User: The target is a putative quinol monooxygenase from Amycolatopsis sp.

Target sequence: MALTIVAKIKAKPEGVDQLVTALKAVAIPSREEAGCESYQLYLNPDDPTDLVMVETWADNDAIATHNKSPHFQALVADMTPLLAGPLDIQILKPAKDA

Starting nanobody, numbered sequentially along its chain: QVQLVESGGGSVQAGGSLRLSCAASGSILIIQSMGWFRQAPGKEREGVAALDTSDGRTYYADSVKGRFTVSLDNAKNTVYLQMNSLKPEDTALYYCAASLYKGILYRGVKSAAYWGQGTQVTVSA

Predicted starting complex, target first:
């Protein structure tokens, strides 16, 4: 059963460009992972410090594999100094499967 | 990117108390849940107690409810496990774990992104 991740990321104002660059960069190898169905960065046109990554994964094992990947670990290191606050991450499933 | 360091393990007689500590450092803003798992010899690793770091909501295994308390010191990024009324069956290697998602205890061992090295708790009859 496919799972959707919504990761809300708040950037420091001075770190927005760097953070967007890092998030775009991680999306490329993430989409190449066998269990990745989609991986898309969204921007907020009203507030450039609000960033959202929306991802779809085949299952929980695919998510675990992603979290251990070199590209995700590199993202964590690159984004940490650019964050204005804690991440807000949800794992979701389609309502019609309930 | 996240380091977890446990302390506070040791030996105690049944009925005694111990307090475990787990200090988190590094990329801690990515952590949504922290908690404690344990593994006794010959058994699978099982969840003990955990909390969600955003709102402090706590979770406990049925076997420890009323005896163990998990808490968070936000200023020190340290999670504690207060273990009271200890029993010989609580003897195990206790691991601190952290997850990128809320609810580490009910999501289970595979949801943990980071682990400590473990601290031994031994409860003698």
């Amino acid at each position: 059963m496919a799972l959707t991740i919504v990761a809300k990321i708040k950037a420091k104002p001075e770190g927005v460009d760097q953070l967007v660059t890092a998030l775009k960069a991680v999306a490329i190898p993430s989409r190449e992972e066998a269990g990745c169905e989609s991986y898309q960065l969204y921007l907020n046109p009203d507030d450039p410090t609000d960033l959202v990554m929306v991802e779809t994964w085949a299952d929980n094992d695919a998510i675990a594999t992603h979290n251990k990947s070199p590209h995700f670990q590199a993202l964590v290191a690159d984004m940490t100094p650019l964050l204005a606050g804690p991440l807000d991450i949800q794992i979701l499933k389609p309502a019609k499967d309930a | 990117q996240v380091q977890l360091v446990e302390s506070g393990g040791g030996s105690v007689q049944a009925g005694g108390s111990l307090r475990l500590s787990c200090a988190a450092s590094g990329s801690i803003l990515i952590i949504q849940s922290m908690g404690w798992f344990r593994q006794a010899p010959g058994k699978e690793r099982e969840g003990v107690a955990a909390l969600d770091t955003s709102d402090g909501r706590t979770y406990y295994a049925d076997s420890v409810k009323g005896r163990f308390t998990v808490s968070l010191d936000n200023a020190k990024n340290t999670v504690y496990l207060q273990m009271n009324s200890l029993k010989p069956e609580d003897t195990a290697l206790y691991y601190c774990a952290a997850s990128l998602y809320k609810g580490i205890l009910y999501r289970g061992v595979k949801s943990a992104a980071y682990w400590g090295q473990g601290t031994q708790v031994t409860v003698s009859a």

Advisor: All structures and binding effects here are computed predictions, and none has been tested by experiment.

User: The first step is A113->I in the binder's CDR3, where alanine has no stable contact with the target. How does it look for binding?

Advisor: Promising: predicted binding improves, and this becomes the current lead. I113 rests against target N67, as does binder Y101 now, although binder Q1 loses its hydrogen bond to the backbone of target Q73. The larger side chain probably spans a gap that alanine leaves open.

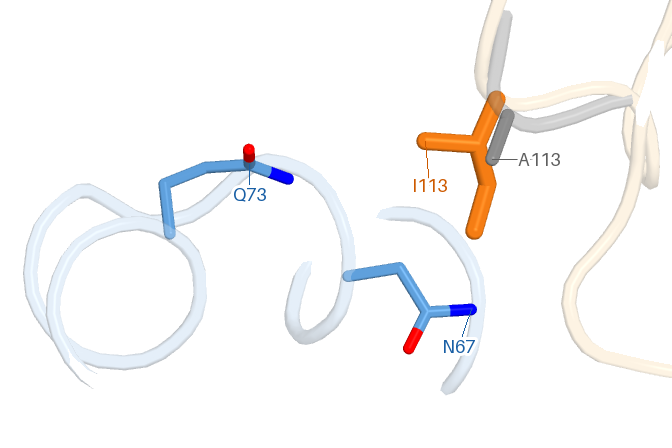
A113->I, with the old side chain in gray, the new one in orange, and target N67 and Q73 in blue. Each close-up shows one of several predicted models, with close polar atoms joined by dashes; the discussion ignores those that don't recur across predictions.

User: Binder Y101, in CDR3, touches target I5, I63, I89 and I91, and both packs against and hydrogen-bonds to N67. Does Y101->F leave binding intact?

Advisor: Yes, predicted binding is essentially untouched, and the current lead keeps tyrosine. Phenylalanine loses N67 but retains the isoleucine contacts. This suggests that the ring, lying among nonpolar side chains, matters more than the hydroxyl.

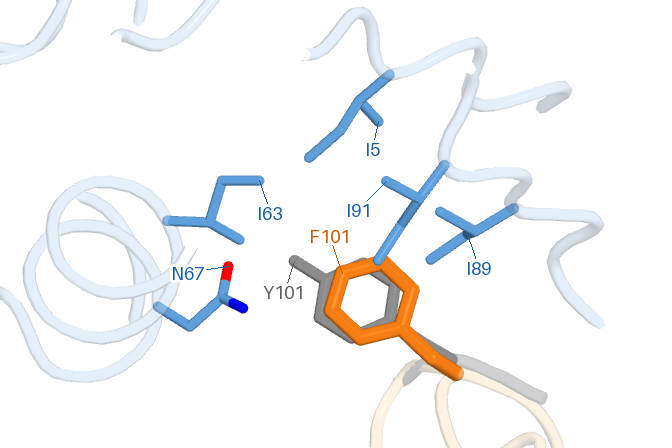
Y101->F with target I5, I63, N67, I89 and I91.

User: Is Y101->L, which replaces that ring among the isoleucines, tolerated without loss of affinity?

Advisor: No, the model predicts a loss of affinity. Leucine reaches only target I63 and I91. Being nonpolar is apparently not enough: the site seems to need the length and broad face of an aromatic ring.

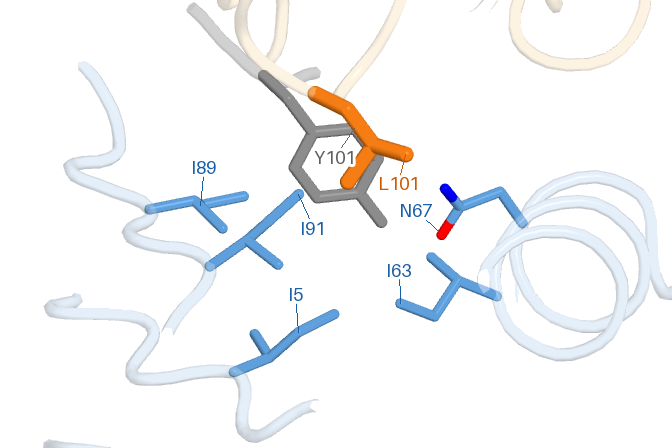
Y101->L with target I5, I63, N67, I89 and I91.

User: In CDR1, binder L29 lies against target L83, G85 and P86, and its backbone hydrogen-bonds to that of L87. Can the L29->V variant out-bind the current lead?

Advisor: No, it is predicted to fall short. The variant cannot be placed reliably on the target, so its contacts are unknown. Valine is shorter and branches closer to the backbone, which may spoil the fit against this target loop.

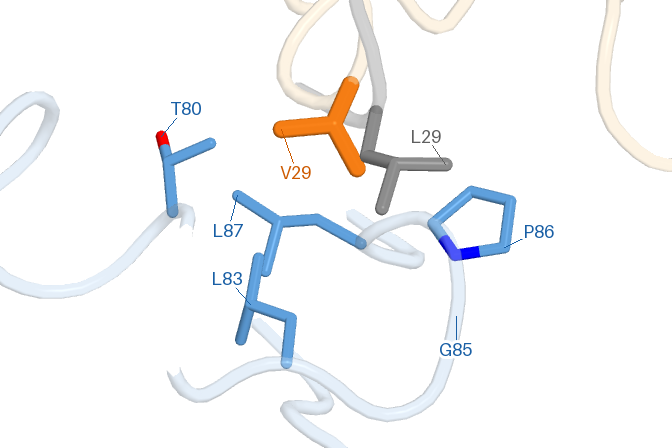
L29->V with target T80, L83, G85, P86 and L87.

User: Binder S27, also in CDR1, touches target T80 and hydrogen-bonds to it. Should S27->D be avoided?

Advisor: Yes, modelled binding drops. Aspartate keeps both interactions with T80 and also touches target V76, so the contacts do not explain the loss. A bulkier polar group may be costly to shield from water against this helix.

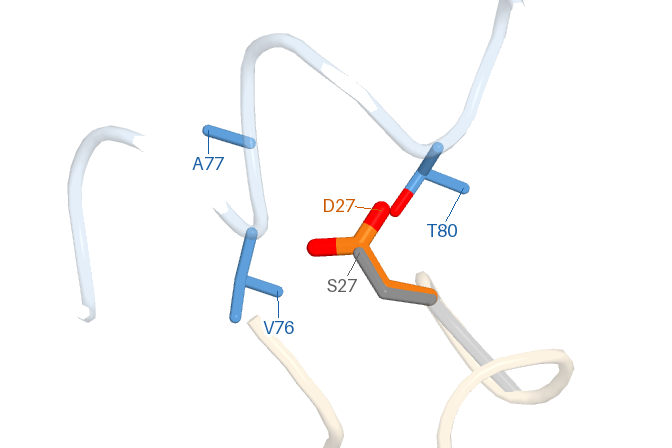
S27->D with target V76, A77 and T80.

User: Binder L100, in CDR3, sits against target N67 and F72. Is it correct to say that the L100->N variant outperforms the current lead?

Advisor: Incorrect; it is predicted to underperform. Asparagine only grazes target N67, F72 and I89. It is close to leucine in size, but its polar amide is probably a poor partner for the F72 ring.

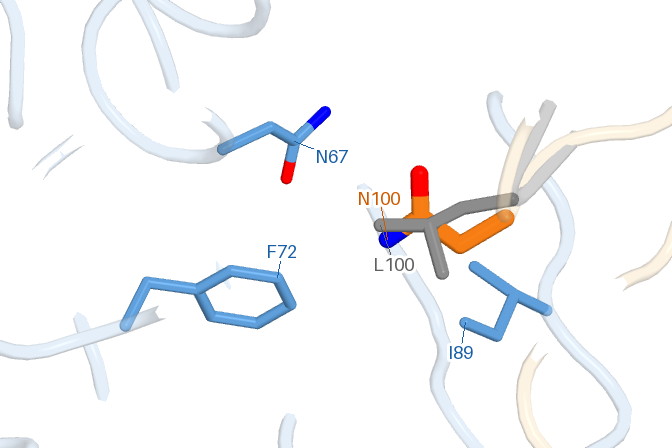
L100->N with target N67, F72 and I89.

User: How does L100->S look for binding, at that same contact with target N67 and F72?

Advisor: Poor; predicted binding deteriorates sharply. No dependable bound arrangement emerges. Serine is small as well as polar, so it likely gives up even more of leucine's packing than asparagine does.

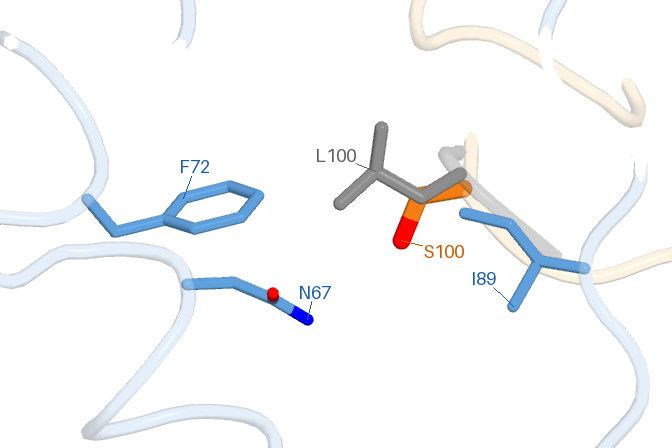
L100->S with target N67, F72 and I89.

User: Does Y101->S leave binding intact, at the binder position that meets the target's isoleucines and N67?

Advisor: No, it impairs binding in the model. Serine makes only faint contact with target I63, N67 and I91. Elsewhere, binder K102 gains a salt bridge to target D88, binder R107 a hydrogen bond to target N60, and binder I113 a contact with target K68. These apparently cannot make up for the ring.

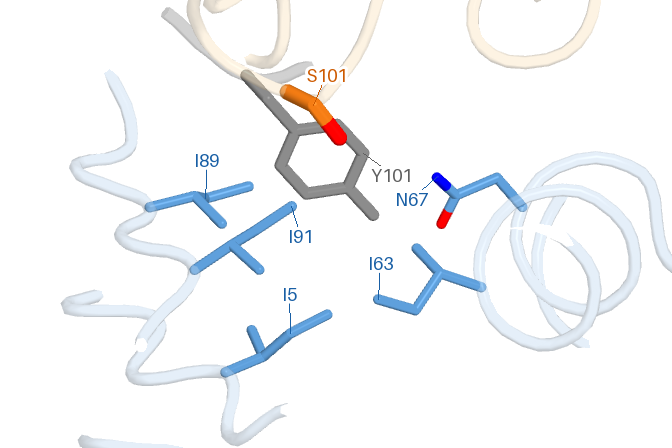
Y101->S with target I5, I63, N67, I89 and I91.

User: Binder K110, in CDR3, forms a salt bridge with target D61. Is K110->W tolerated without loss of affinity?

Advisor: Yes, and predicted affinity even improves, so W110 joins I113 in the current lead. Tryptophan gives up the salt bridge and lies against target N60 and I63, while binder L100 and Y101 stop packing against N67. Covering this helix with a large ring plausibly gains more than a charge pair that must compete with water.

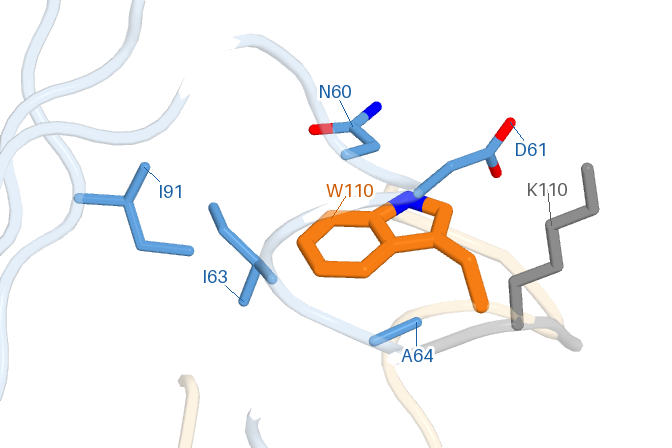
K110->W with target N60, D61, I63, A64 and I91.

User: Binder S33, in CDR1, has no lasting contact with the target. Can the S33->E variant out-bind the current lead?

Advisor: No, it is predicted to fall far short. Glutamate makes no lasting contact either. Binder L100 gains contact with target L87 and binder Y101 with N67, but binder Q1 loses target V76, L29 loses target G85, and S27 loses its hydrogen bond to target T80. The longer, charged side chain may act indirectly by shifting CDR1.

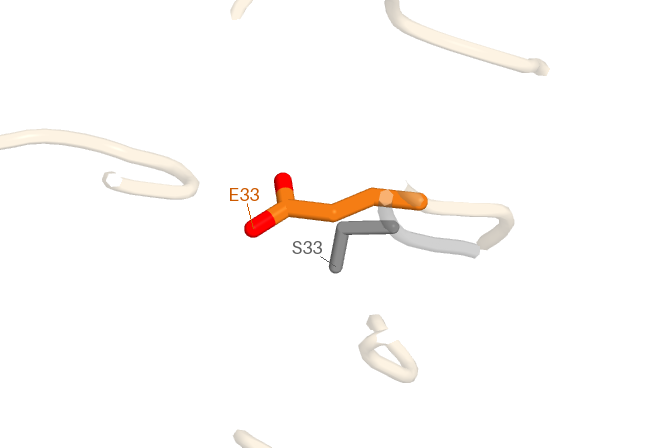
S33->E, with no target residue near enough to be drawn.

User: Its neighbor Q32 only brushes target L87, D88 and I89 in the current lead. Should Q32->R be avoided?

Advisor: Yes, computed binding drops steeply. The model finds no convincing placement for the variant. Although target D88 offers an opposite charge, arginine may be too long to fit beside this strand.

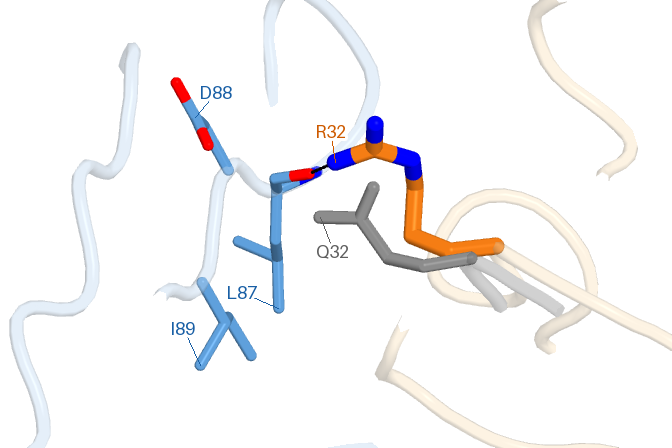
Q32->R with target L87, D88 and I89.

User: Binder I113 rests on target N67. Is it correct to say that the I113->T variant outperforms the current lead?

Advisor: Correct; it is predicted to do so by a wide margin, and the current lead now carries T113 with W110. Threonine still touches N67, and binder Y114 gains contact with target Q73. A compact branched side chain with a hydroxyl may keep enough reach while suiting these polar surroundings better.

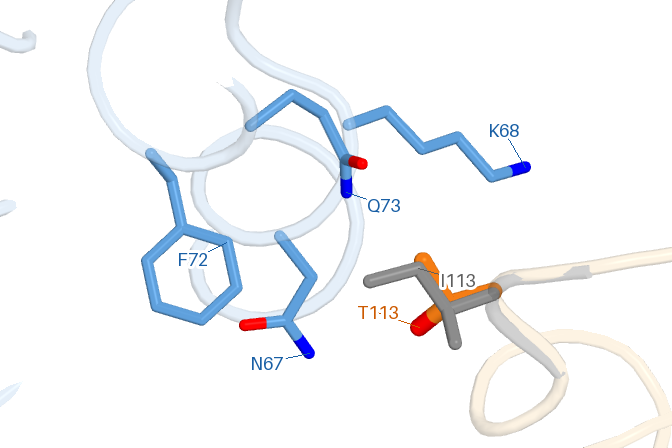
I113->T with target N67, K68, F72 and Q73.

User: Binder W110 covers target N60 and I63. How does W110->N look for binding?

Advisor: Poor; binding is expected to deteriorate. Asparagine hydrogen-bonds to target D61 but loses that packing. As with lysine, a polar link to D61 seems worth less than a broad ring against the helix.

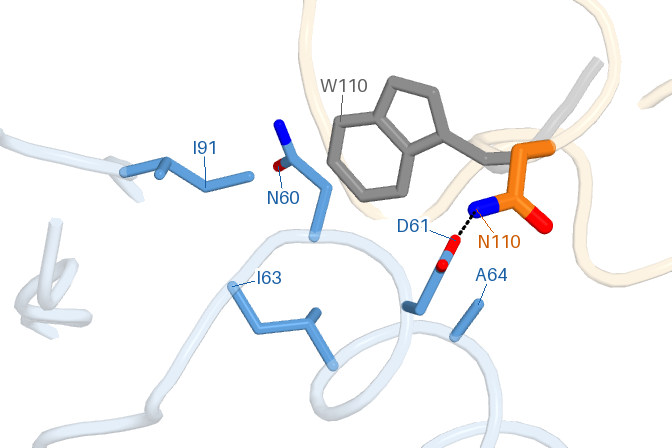
W110->N with target N60, D61, I63, A64 and I91.

User: In the current lead, binder Q32 now touches target I89 and hydrogen-bonds to its backbone. Does Q32->L leave binding intact?

Advisor: No, it severely impairs predicted binding, and the binder's position becomes uncertain. Leucine's side chain cannot hydrogen-bond, so it may leave the strand's backbone without a partner. Together with arginine, this suggests that both glutamine's size and its amide matter.

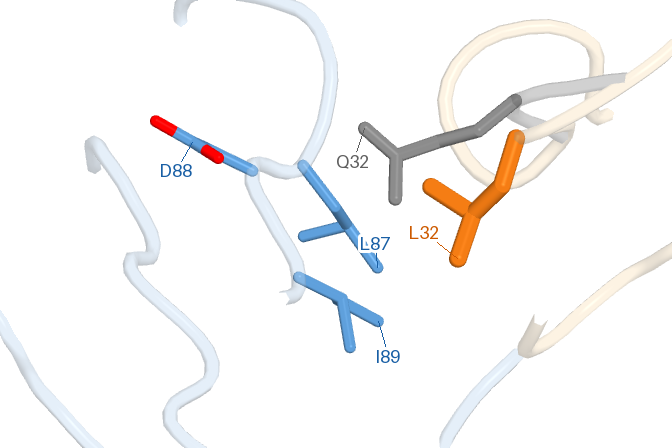
Q32->L with target L87, D88 and I89.

User: Binder S27 still touches and hydrogen-bonds to target T80. Is S27->N tolerated without loss of affinity?

Advisor: No, modelled affinity falls. Like aspartate, asparagine keeps the T80 interactions and adds target V76, so again the contacts offer no explanation. Since a neutral replacement also loses, size is a likelier cause than charge alone.

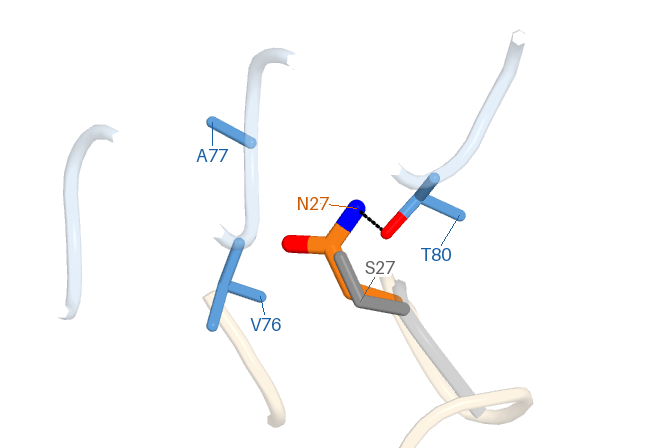
S27->N with target V76, A77 and T80.

User: Binder L29 remains against target L83, G85 and P86, with its backbone bonded to L87. Can the L29->K variant out-bind the current lead?

Advisor: No, it falls far short in the prediction, which yields no trustworthy complex. Lysine would bring a charge to a largely nonpolar loop surface, and that is probably more disruptive than shortening the side chain to valine.

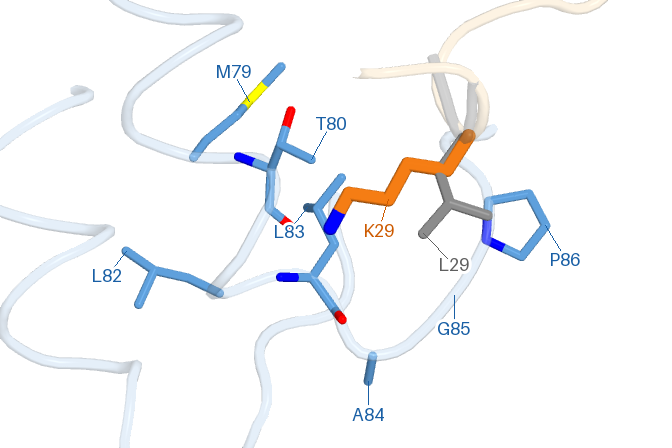
L29->K laid onto the earlier design's pose, with target residues including M79, L83, G85 and P86.

User: Binder L100 now packs against target F72 and I89. Should L100->H be avoided?

Advisor: Yes, predicted binding drops greatly. Histidine keeps F72 but loses I89, while binder Q32 picks up target D88 and binder Y101 regains packing with N67. As with asparagine and serine, a polar side chain seems ill suited to this hydrophobic patch.

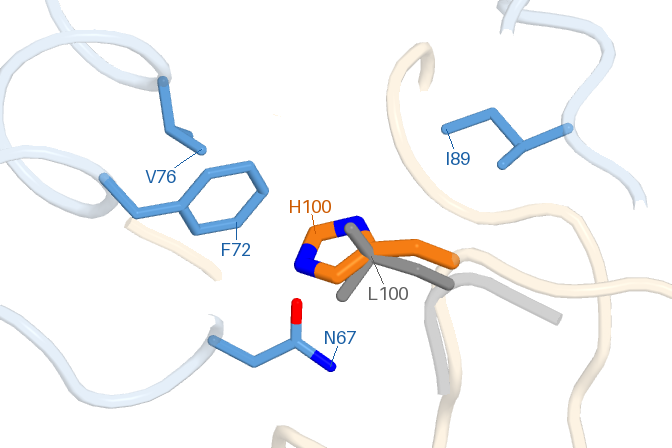
L100->H with target N67, F72, V76 and I89.

User: Binder R107, in CDR3, leans on target I91. Is it correct to say that the R107->F variant outperforms the current lead?

Advisor: Incorrect; it is predicted to underperform badly. Phenylalanine holds no stable target contact, although binder W110 now reaches I91. Arginine's long, flexible chain may lie along I91 with its charge in water, which a rigid ring cannot copy. That lost contact may not explain the whole drop.

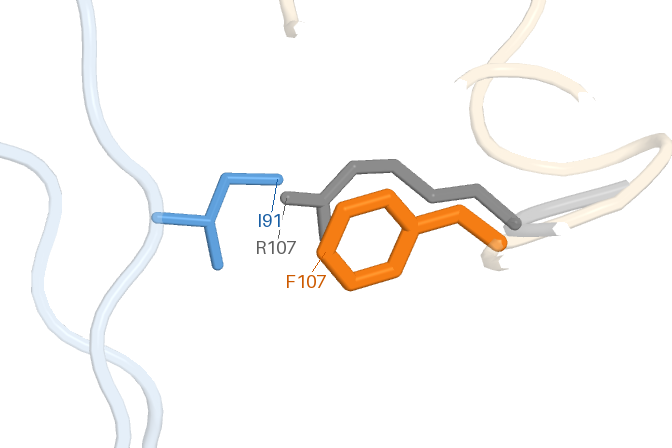
R107->F with target I91.

User: Binder I30, in CDR1, nestles against target V76 and L87. How does I30->K look for binding?

Advisor: Poor; computed binding deteriorates greatly, and the model cannot settle on a binding mode. The likely reason is the cost of placing a charge between nonpolar side chains.

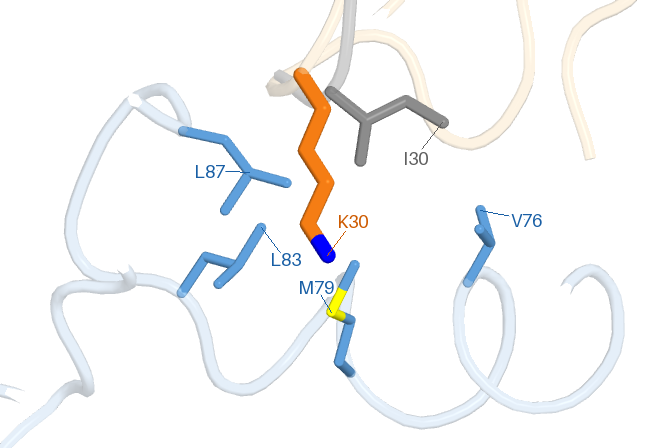
I30->K laid onto the earlier design's pose, with target V76, M79, L83 and L87.

User: Which design comes out best overall?

Advisor: It is the starting nanobody with the changes K110->W and A113->T, the latter reached by way of isoleucine. It is predicted to bind far better than the start, and its interface is modelled with confidence.

Final sequence: QVQLVESGGGSVQAGGSLRLSCAASGSILIIQSMGWFRQAPGKEREGVAALDTSDGRTYYADSVKGRFTVSLDNAKNTVYLQMNSLKPEDTALYYCAASLYKGILYRGVWSATYWGQGTQVTVSA

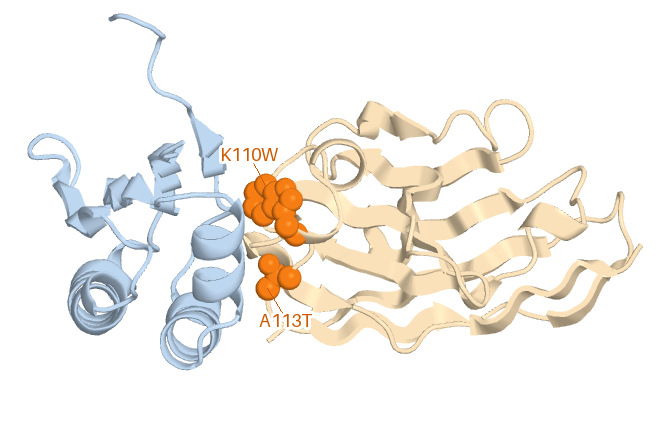
The whole final complex, with the target pale blue, the binder pale orange, and side chains that differ from the start as orange spheres.

User: What does this target want from a binder?

Advisor: The predictions favor well-fitted nonpolar side chains from both CDR1 and CDR3. In CDR1, that means leucine at 29 against the target's L83 to L87 loop, and isoleucine at 30 against target V76 and L87. In CDR3, it means leucine at 100 against target F72 and I89, tyrosine or phenylalanine at 101 among target I5, I63, I89 and I91, and tryptophan at 110 over target N60 and I63.

Around these, they favor particular polar residues: a small serine at 27 bonded to target T80, glutamine at 32 bonded to the backbone of target I89, arginine at 107 along target I91, and threonine at 113 on target N67, with binder Y114 meeting target Q73.

They argue against lysine at binder positions 29 and 30, valine at 29, polar residues at 100, and giving up the ring at 101 or 110. They also disfavor larger polar residues at 27, arginine or leucine at 32, phenylalanine at 107, and glutamate at 33, even though that position makes no stable contact with the target.